Nanobody designs against an Ensifer cold-shock domain protein

The target was a cold-shock domain (CSD) protein from Ensifer. Its site combined an aromatic patch with nearby loops and a helical stretch. The structures and binding effects described here, however believable, were all computed and never measured.

Target sequence: MITGTIMRFDFNRGYGFVQPEDGSRAVYVDARALYRSGIKSIFPGQTFRFEIWKDEKGRIAARNLRL

Starting nanobody, numbered sequentially along the chain: QVQLVESGGGLVQAGDSLRLSCAASGRTSSINIMAWFRQAPGKEREFVAAILLAFGLTYYADSVRGRFTISKDNAKNTVNLRMNSLKSEDTAIYYCAAILYGAIGPSYLAKIYAYWGQGTQVTVSS

The predicted pose of the binder on its target:
């Protein structure tokens, strides 16, 4: 797991990005990943621990997010 | 196509709690987000809280985060706003609003909301 900060989340489209604290490129996150992780509320600047994976569309994305 | 009706407003003292409800009817399956806005006398309508209905994900204005809770009741097609630790600056008309699927723009902007209720008055006396 790595630590990062949610920077932007387009609530209407249901996705955003988490910026890893190690400075690597931002990682895609969507409302489904947050729901499956039990995350019920978000705000800009919120910190998460998460796993990076390659989803079925080939995107580098976050999963298993924890506060 | 969608009607929204708020209820639960009233006069309370600072520090009190109040629960607002918003009942949706009509073509409710087309609703993506439900939200609460408020408007105090002489001020612009401001965003309070939103919920993404499909996943229950919530988002709050900074001024109410930690005090207000938005939630949904799937069985009754309602969205509630539980307001704790009320302050005089929370005095406003509270409006329920809805975004349909396909809308473009940030969910905190009133102009992207297609449907609005008539509003319910909340007055917090000091």
């Amino acid at each position: 797991m790595i630590t990062g900060t949610i920077m932007r989340f387009d609530f209407n489209r249901g996705y955003g990005f988490v910026q890893p604290e190690d400075g690597s490129r931002a990682v895609y996150v969507d409302a489904r990943a947050l729901y499956r992780s039990g995350i019920k509320s978000i705000f800009p600047g919120q910190t998460f621990r998460f796993e990076i994976w390659k989803d079925e569309k080939g995107r580098i994305a976050a999963r298993n997010l924890r506060l | 196509q969608v009607q929204l009706v708020e209820s639960g407003g009233g006069l309370v003292q600072a520090g009190d709690s109040l629960r607002l409800s918003c009942a949706a009817s009509g073509r409710t399956s087309s609703i993506n987000i439900m939200a609460w806005f408020r408007q105090a006398p002489g001020k612009e309508r401001e965003f309070v809280a939103a919920i993404l209905l499909a996943f229950g994900l919530t988002y709050y204005a900074d001024s109410v985060r930690g005090r207000f809770t938005i939630s949904k009741d799937n069985a009754k097609n309602t969205v509630n706003l539980r307001m704790n630790s009320l302050k005089s600056e929370d005095t406003a008309i509270y409006y329920c609003a809805a975004i349909l699927y396909g809308a473009i723009g940030p969910s905190y902007l009133a102009k992207i909301y297609a449907y609005w209720g008539q509003g319910t008055q909340v007055t917090v006396s000091s």

At the start, the binder's CDR2 loop made most of the contacts. Its Leu57 lay among target Phe9, Phe11, Leu34, Ser41 and Ile42, while Thr58 hydrogen-bonded to the target's Lys40 to Ile42 loop. Binder Phe55 rested against the helical Ala31, Arg32 and Tyr35, and Leu52 and Tyr59 met target Phe11. In CDR1, Ile33 contacted target Phe11 and Asn12, and Asn32 hydrogen-bonded to the Asn12 backbone. Framework Arg65 lay against target Phe43. Each design swapped binder residues in the incumbent, the best design up to that point.

All told, the Ile99Met and Ser107Lys variant was predicted to bind far more weakly. These CDR3 positions had only grazed target Asn12 and Phe11, respectively, yet the variant could not be placed reliably on the target. Such light contacts did not explain so large a loss.

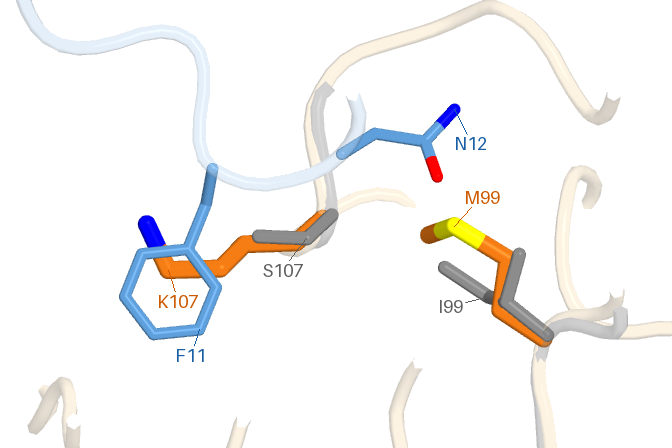
Ser107Lys and Ile99Met near target Phe11 and Asn12, overlaid on the earlier pose, with old side chains gray, new ones orange and target residues blue. Dashes in these pictures mark polar contacts in a single prediction; the text goes by what most predictions agree on, which may be fewer bonds.

Judged against the incumbent, Leu52Trp, Phe55Ile and Tyr59Ile conferred greatly diminished predicted binding. No dependable pose emerged. The swaps added bulk beside target Phe11 while removing the rings that had met the helix and Phe11, and any of these could have been responsible.

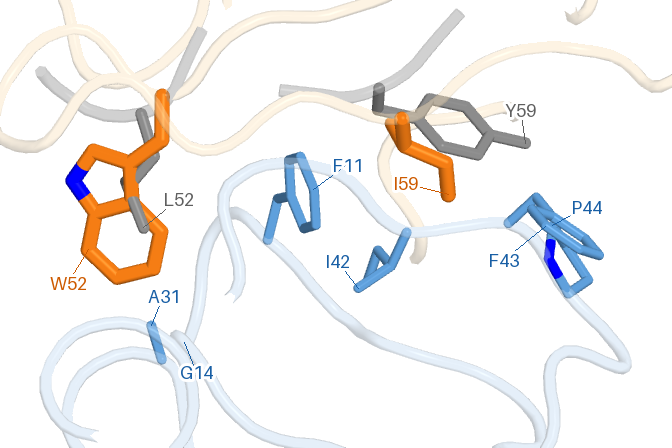
Tyr59Ile and Leu52Trp with target Phe11, Ala31, Phe43 and Pro44.

The binder with Leu52Tyr was expected to bind far less avidly than the incumbent. This swap alone left the binding mode uncertain. Leucine had fitted against target Phe11, and a longer, rigid ring probably had too little room there.

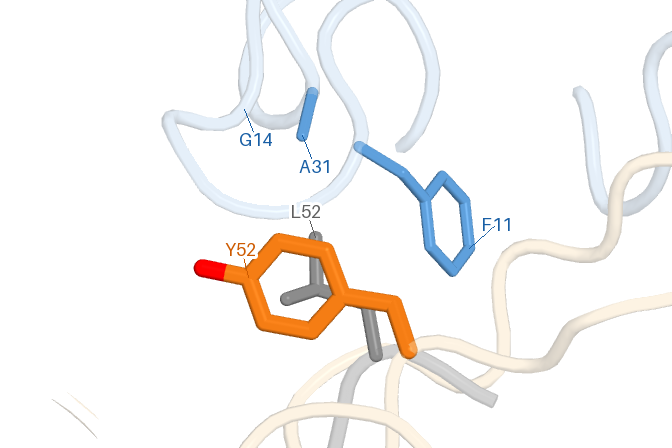
Leu52Tyr with target Phe11, Gly14 and Ala31.

For the Leu52Trp and Tyr59Met variant, the modelled interface bound far worse. Both original residues had touched target Phe11, Tyr59 also reaching Pro44, and the variant found no settled position. Crowding at 52 would again fit, though losing the ring at 59 may have contributed.

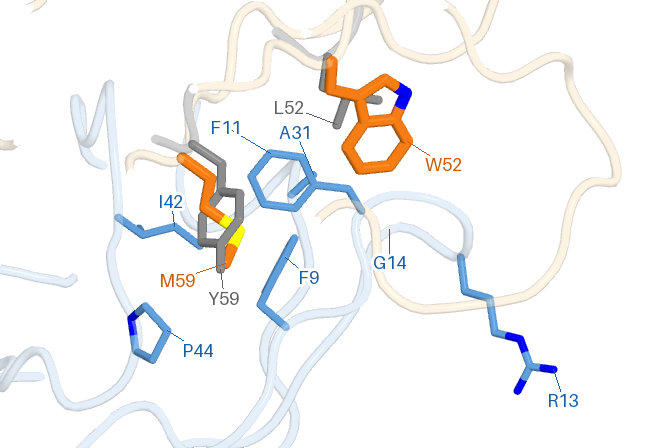
Tyr59Met and Leu52Trp with target Phe9, Phe11, Ile42 and Pro44.

The Leu57Phe and Tyr59Phe variant was compared with the incumbent, and its predicted binding was much worse. The complex could not be modelled with confidence. A phenyl ring may have overfilled the hydrophobic hollow occupied by Leu57, but the loss of the Tyr59 hydroxyl was not tested separately.

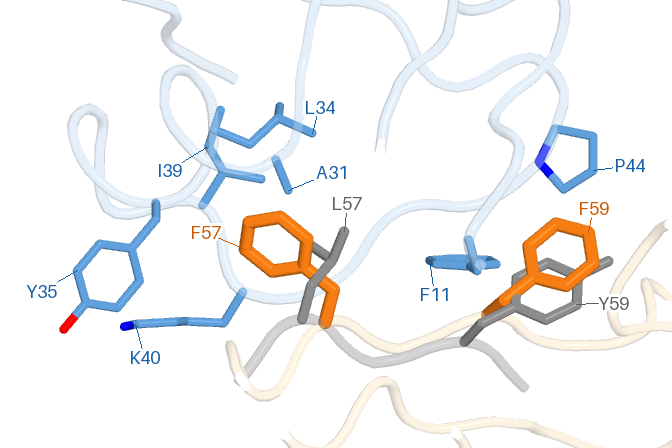
Leu57Phe and Tyr59Phe with target Phe11, Leu34, Tyr35 and Pro44.

Overall, the Asn32Ser, Leu57Pro and Thr58Ser variant was computed to bind far more weakly. It gave no reliable pose. Proline plausibly filled less of the hollow and distorted the backbone beside Thr58, which paired with target Lys40 and Ile42. The serines also altered residues that had formed hydrogen bonds, so the cause remained open.

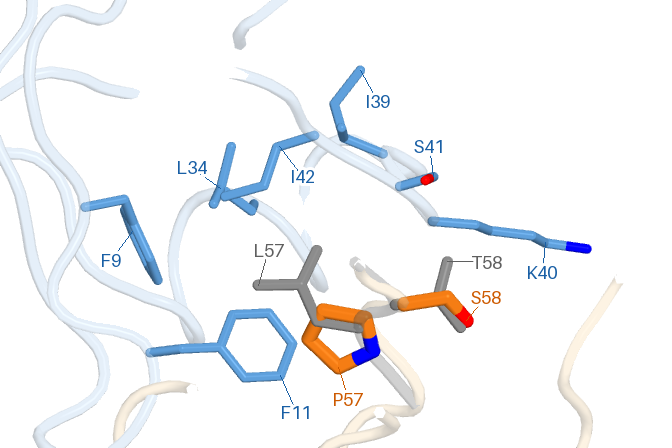
Leu57Pro and Thr58Ser, overlaid on the earlier pose, with target Phe9, Phe11 and Lys40 to Ile42.

Relative to the incumbent, Phe55Tyr and Ile104Thr conferred essentially no change in predicted binding. Tyrosine kept the ring's contacts with target Ala31, Arg32 and Tyr35, and threonine brushed Asn12 and Arg13 as isoleucine had. Both positions seemed to tolerate a hydroxyl, but the starting design stayed the incumbent.

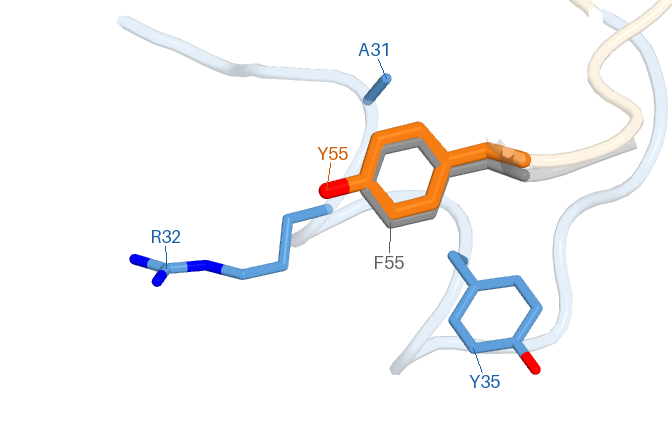
Phe55Tyr with target Ala31, Arg32 and Tyr35.

The binder with Phe55Tyr, Pro106Asp and Tyr108Thr was expected to bind more avidly, and became the incumbent. Tyr55 preserved the helix contacts, while CDR3 positions 106 and 108 made no lasting contact before or after. The contacts did not account for the gain, which might have come from a change in loop shape.

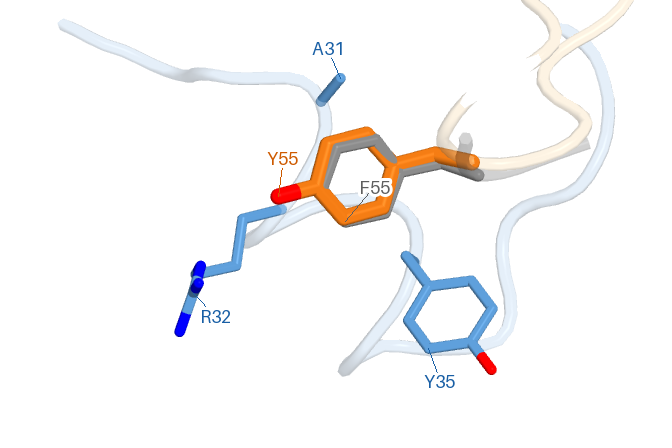
Phe55Tyr beside the target helix at Ala31, Arg32 and Tyr35.

For the Tyr101Lys variant, the interface was predicted to bind better, and the swap was kept. Neither residue at this CDR3 position held a steady contact with the target. The benefit belonged to this swap, but was presumably indirect.

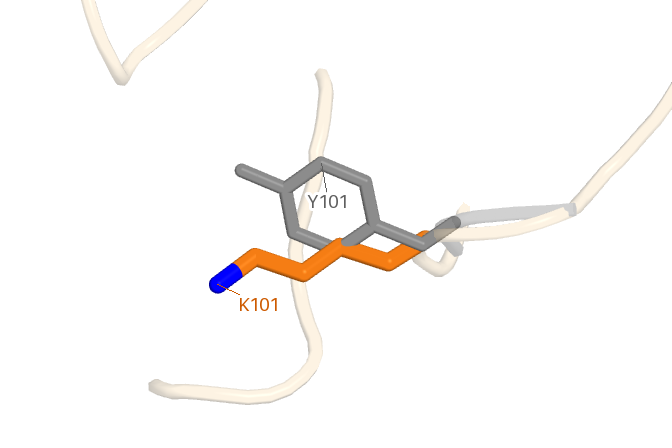
Tyr101Lys, with no target residue close enough to be drawn.

The Ala54Lys, Ile99Val and Ile112Gly variant was assessed against the incumbent. Its computed binding was better, and all three swaps were carried forward. Position 54 stayed clear of the target, Val99 grazed target Asn12 as isoleucine had, and Gly112 gave up a faint contact with that residue. No new interaction explained the improvement.

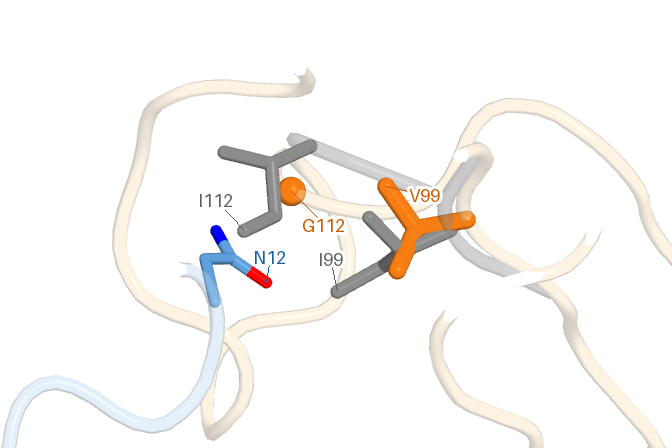
Ile99Val and Ile112Gly near target Asn12.

All told, the Leu57Gly variant was predicted to bind far more weakly. Without the side chain that had met target Phe9, Phe11, Leu34, Ser41 and Ile42, no convincing pose remained. Glycine probably emptied the hollow and loosened CDR2. Alongside the phenylalanine and proline designs, this suggested a close fit for leucine.

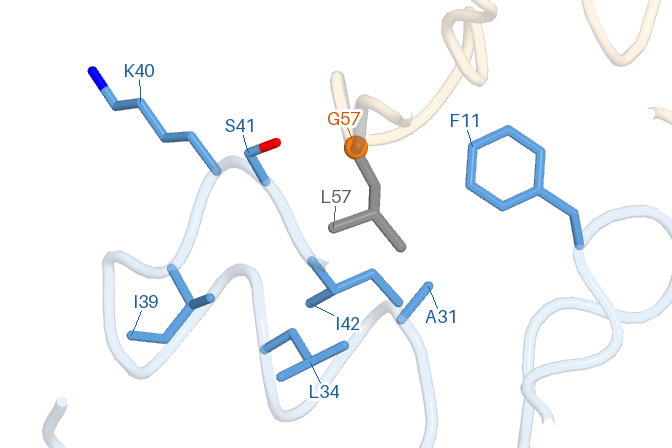
Leu57Gly, overlaid on the earlier pose, with target Phe11, Leu34, Ser41 and Ile42.

Judged against the incumbent, Ala50Gly and Ile51Val conferred improved predicted binding, and both were retained. These CDR2 positions lost their marginal contacts with target Phe11. Binder Leu52 also ceased to rest against Phe11, and Tyr59 against Phe43 and Pro44. The smaller residues may have let the loop settle differently, though lost contacts alone could not explain a gain.

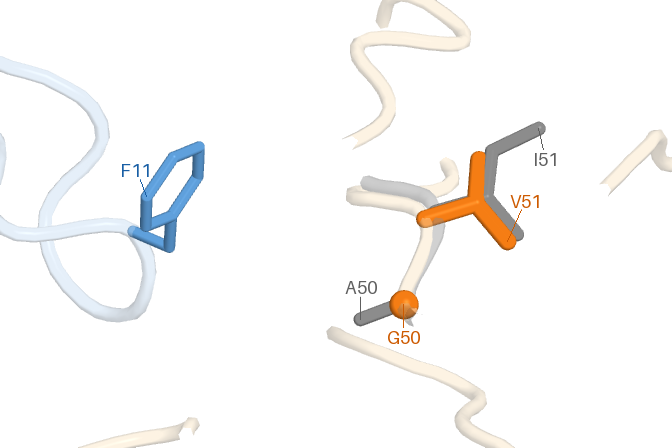
Ala50Gly and Ile51Val near target Phe11.

The binder with Ile33Met and Ile104Glu was expected to bind less avidly than the incumbent. Met33 kept the contact with target Phe11 but lost that with Asn12, while Glu104 turned a glancing contact into a salt bridge with Arg13. Exposed salt bridges often add little, and this one evidently did not offset the pair's costs.

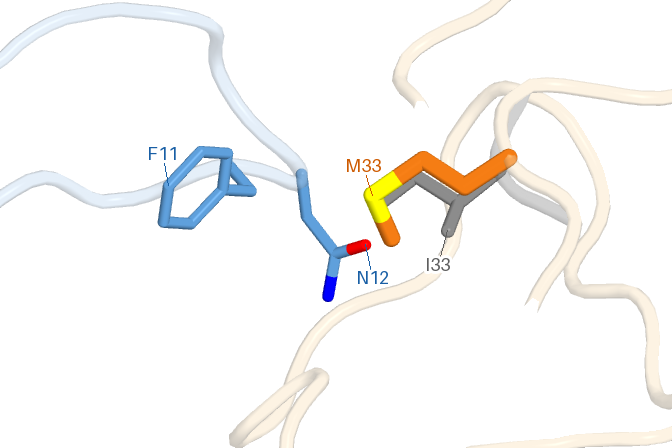
Ile33Met with target Phe11 and Asn12.

For the Ile33Phe, Gly56Asn and Tyr59Leu variant, the modelled interface bound far worse. Phe33 kept target Phe11 but, like methionine, lost Asn12. Asn56 skimmed target Lys40 as glycine had, and Leu59 added Phe43 to its Phe11 contact. Binder Leu52, Leu57 and Val99 gained contacts with Phe11, Lys40 and Asn12, respectively. The extra contacts may have reflected a strained fit, but no single swap could be blamed.

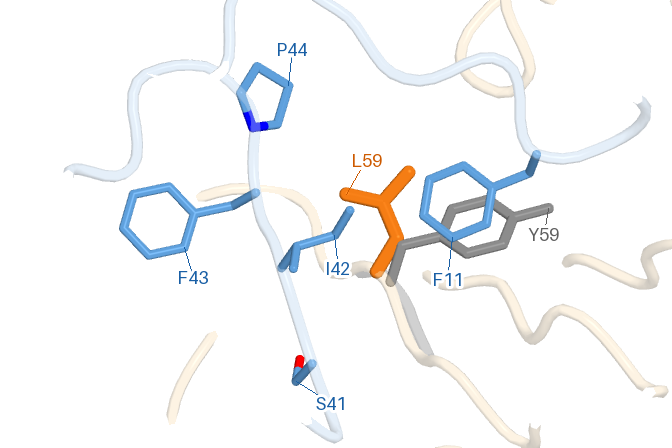
Tyr59Leu with target Phe11, Ile42, Phe43 and Pro44.

The Tyr55Ile, Tyr59Met and Ala103Gly variant was weighed against the incumbent, and its predicted binding was much worse. Its position on the target was unresolved. Losing the rings against the helix and Phe11 seemed a likelier cause than trimming Ala103, which had only brushed target Asn12.

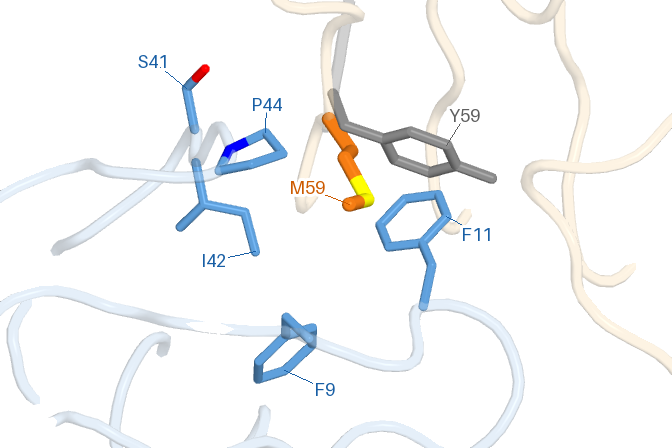
Tyr59Met with target Phe9, Phe11, Ile42 and Pro44.

On balance, the Ile104Ser and Gly105Asn variant was computed to bind no differently, and was not adopted. Ser104 stayed in light contact with target Asn12 and Arg13. Asn105 kept glycine's backbone hydrogen bond to Asn12 and added a side-chain bond, which perhaps merely replaced one to water.

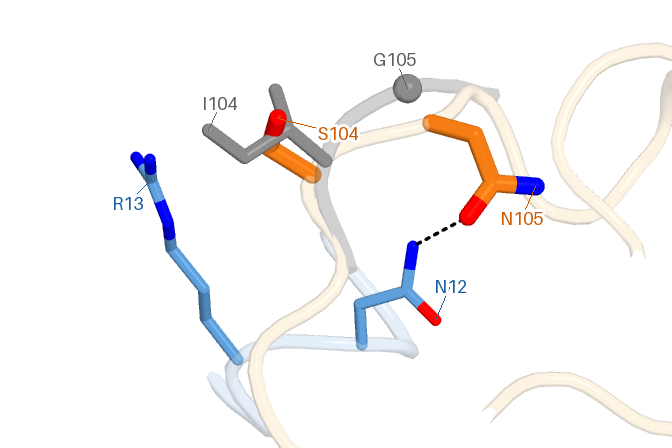
Gly105Asn and Ile104Ser with target Asn12 and Arg13.

The best design overall carried Ala50Gly, Ile51Val, Ala54Lys, Phe55Tyr, Ile99Val, Tyr101Lys, Pro106Asp, Tyr108Thr and Ile112Gly. It had a confidently modelled interface and was predicted to bind far better than the start.

Final sequence: QVQLVESGGGLVQAGDSLRLSCAASGRTSSINIMAWFRQAPGKEREFVAGVLLKYGLTYYADSVRGRFTISKDNAKNTVNLRMNSLKSEDTAIYYCAAVLKGAIGDSTLAKGYAYWGQGTQVTVSS

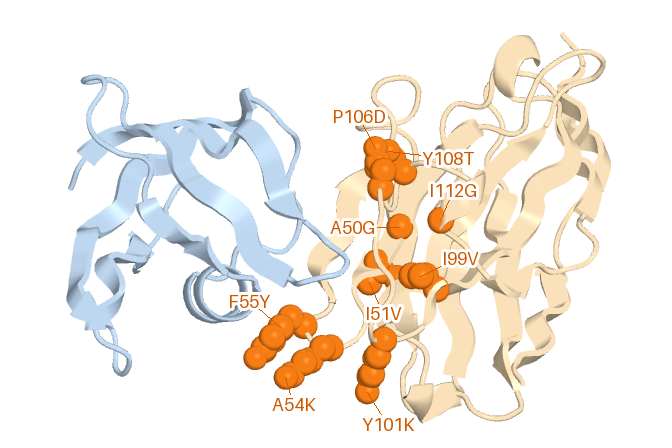
The final complex, with the target pale blue, the binder pale orange and side chains that differ from the start as orange spheres.

For this target, the predictions favored a CDR2 with leucine at 57 in the hydrophobic hollow, threonine at 58 bonded to the target's Lys40 to Ile42 loop, and an aromatic ring at 55 against the helix. They also favored keeping Tyr59 and Ile33 against target Phe11, although those positions, like 55 and 58, were only changed in combination. Binder Asn32 and the Gly105 backbone supplied hydrogen bonds to target Asn12, and Arg65 covered target Phe43.

The predicted gains came with smaller or more polar residues around this core, mostly at positions with little direct contact. The changes to avoid were large rings at 52, replacement of Leu57 and loss of the rings at 55 and 59. Designs that added bonds to target Asn12 or Arg13 brought no predicted benefit.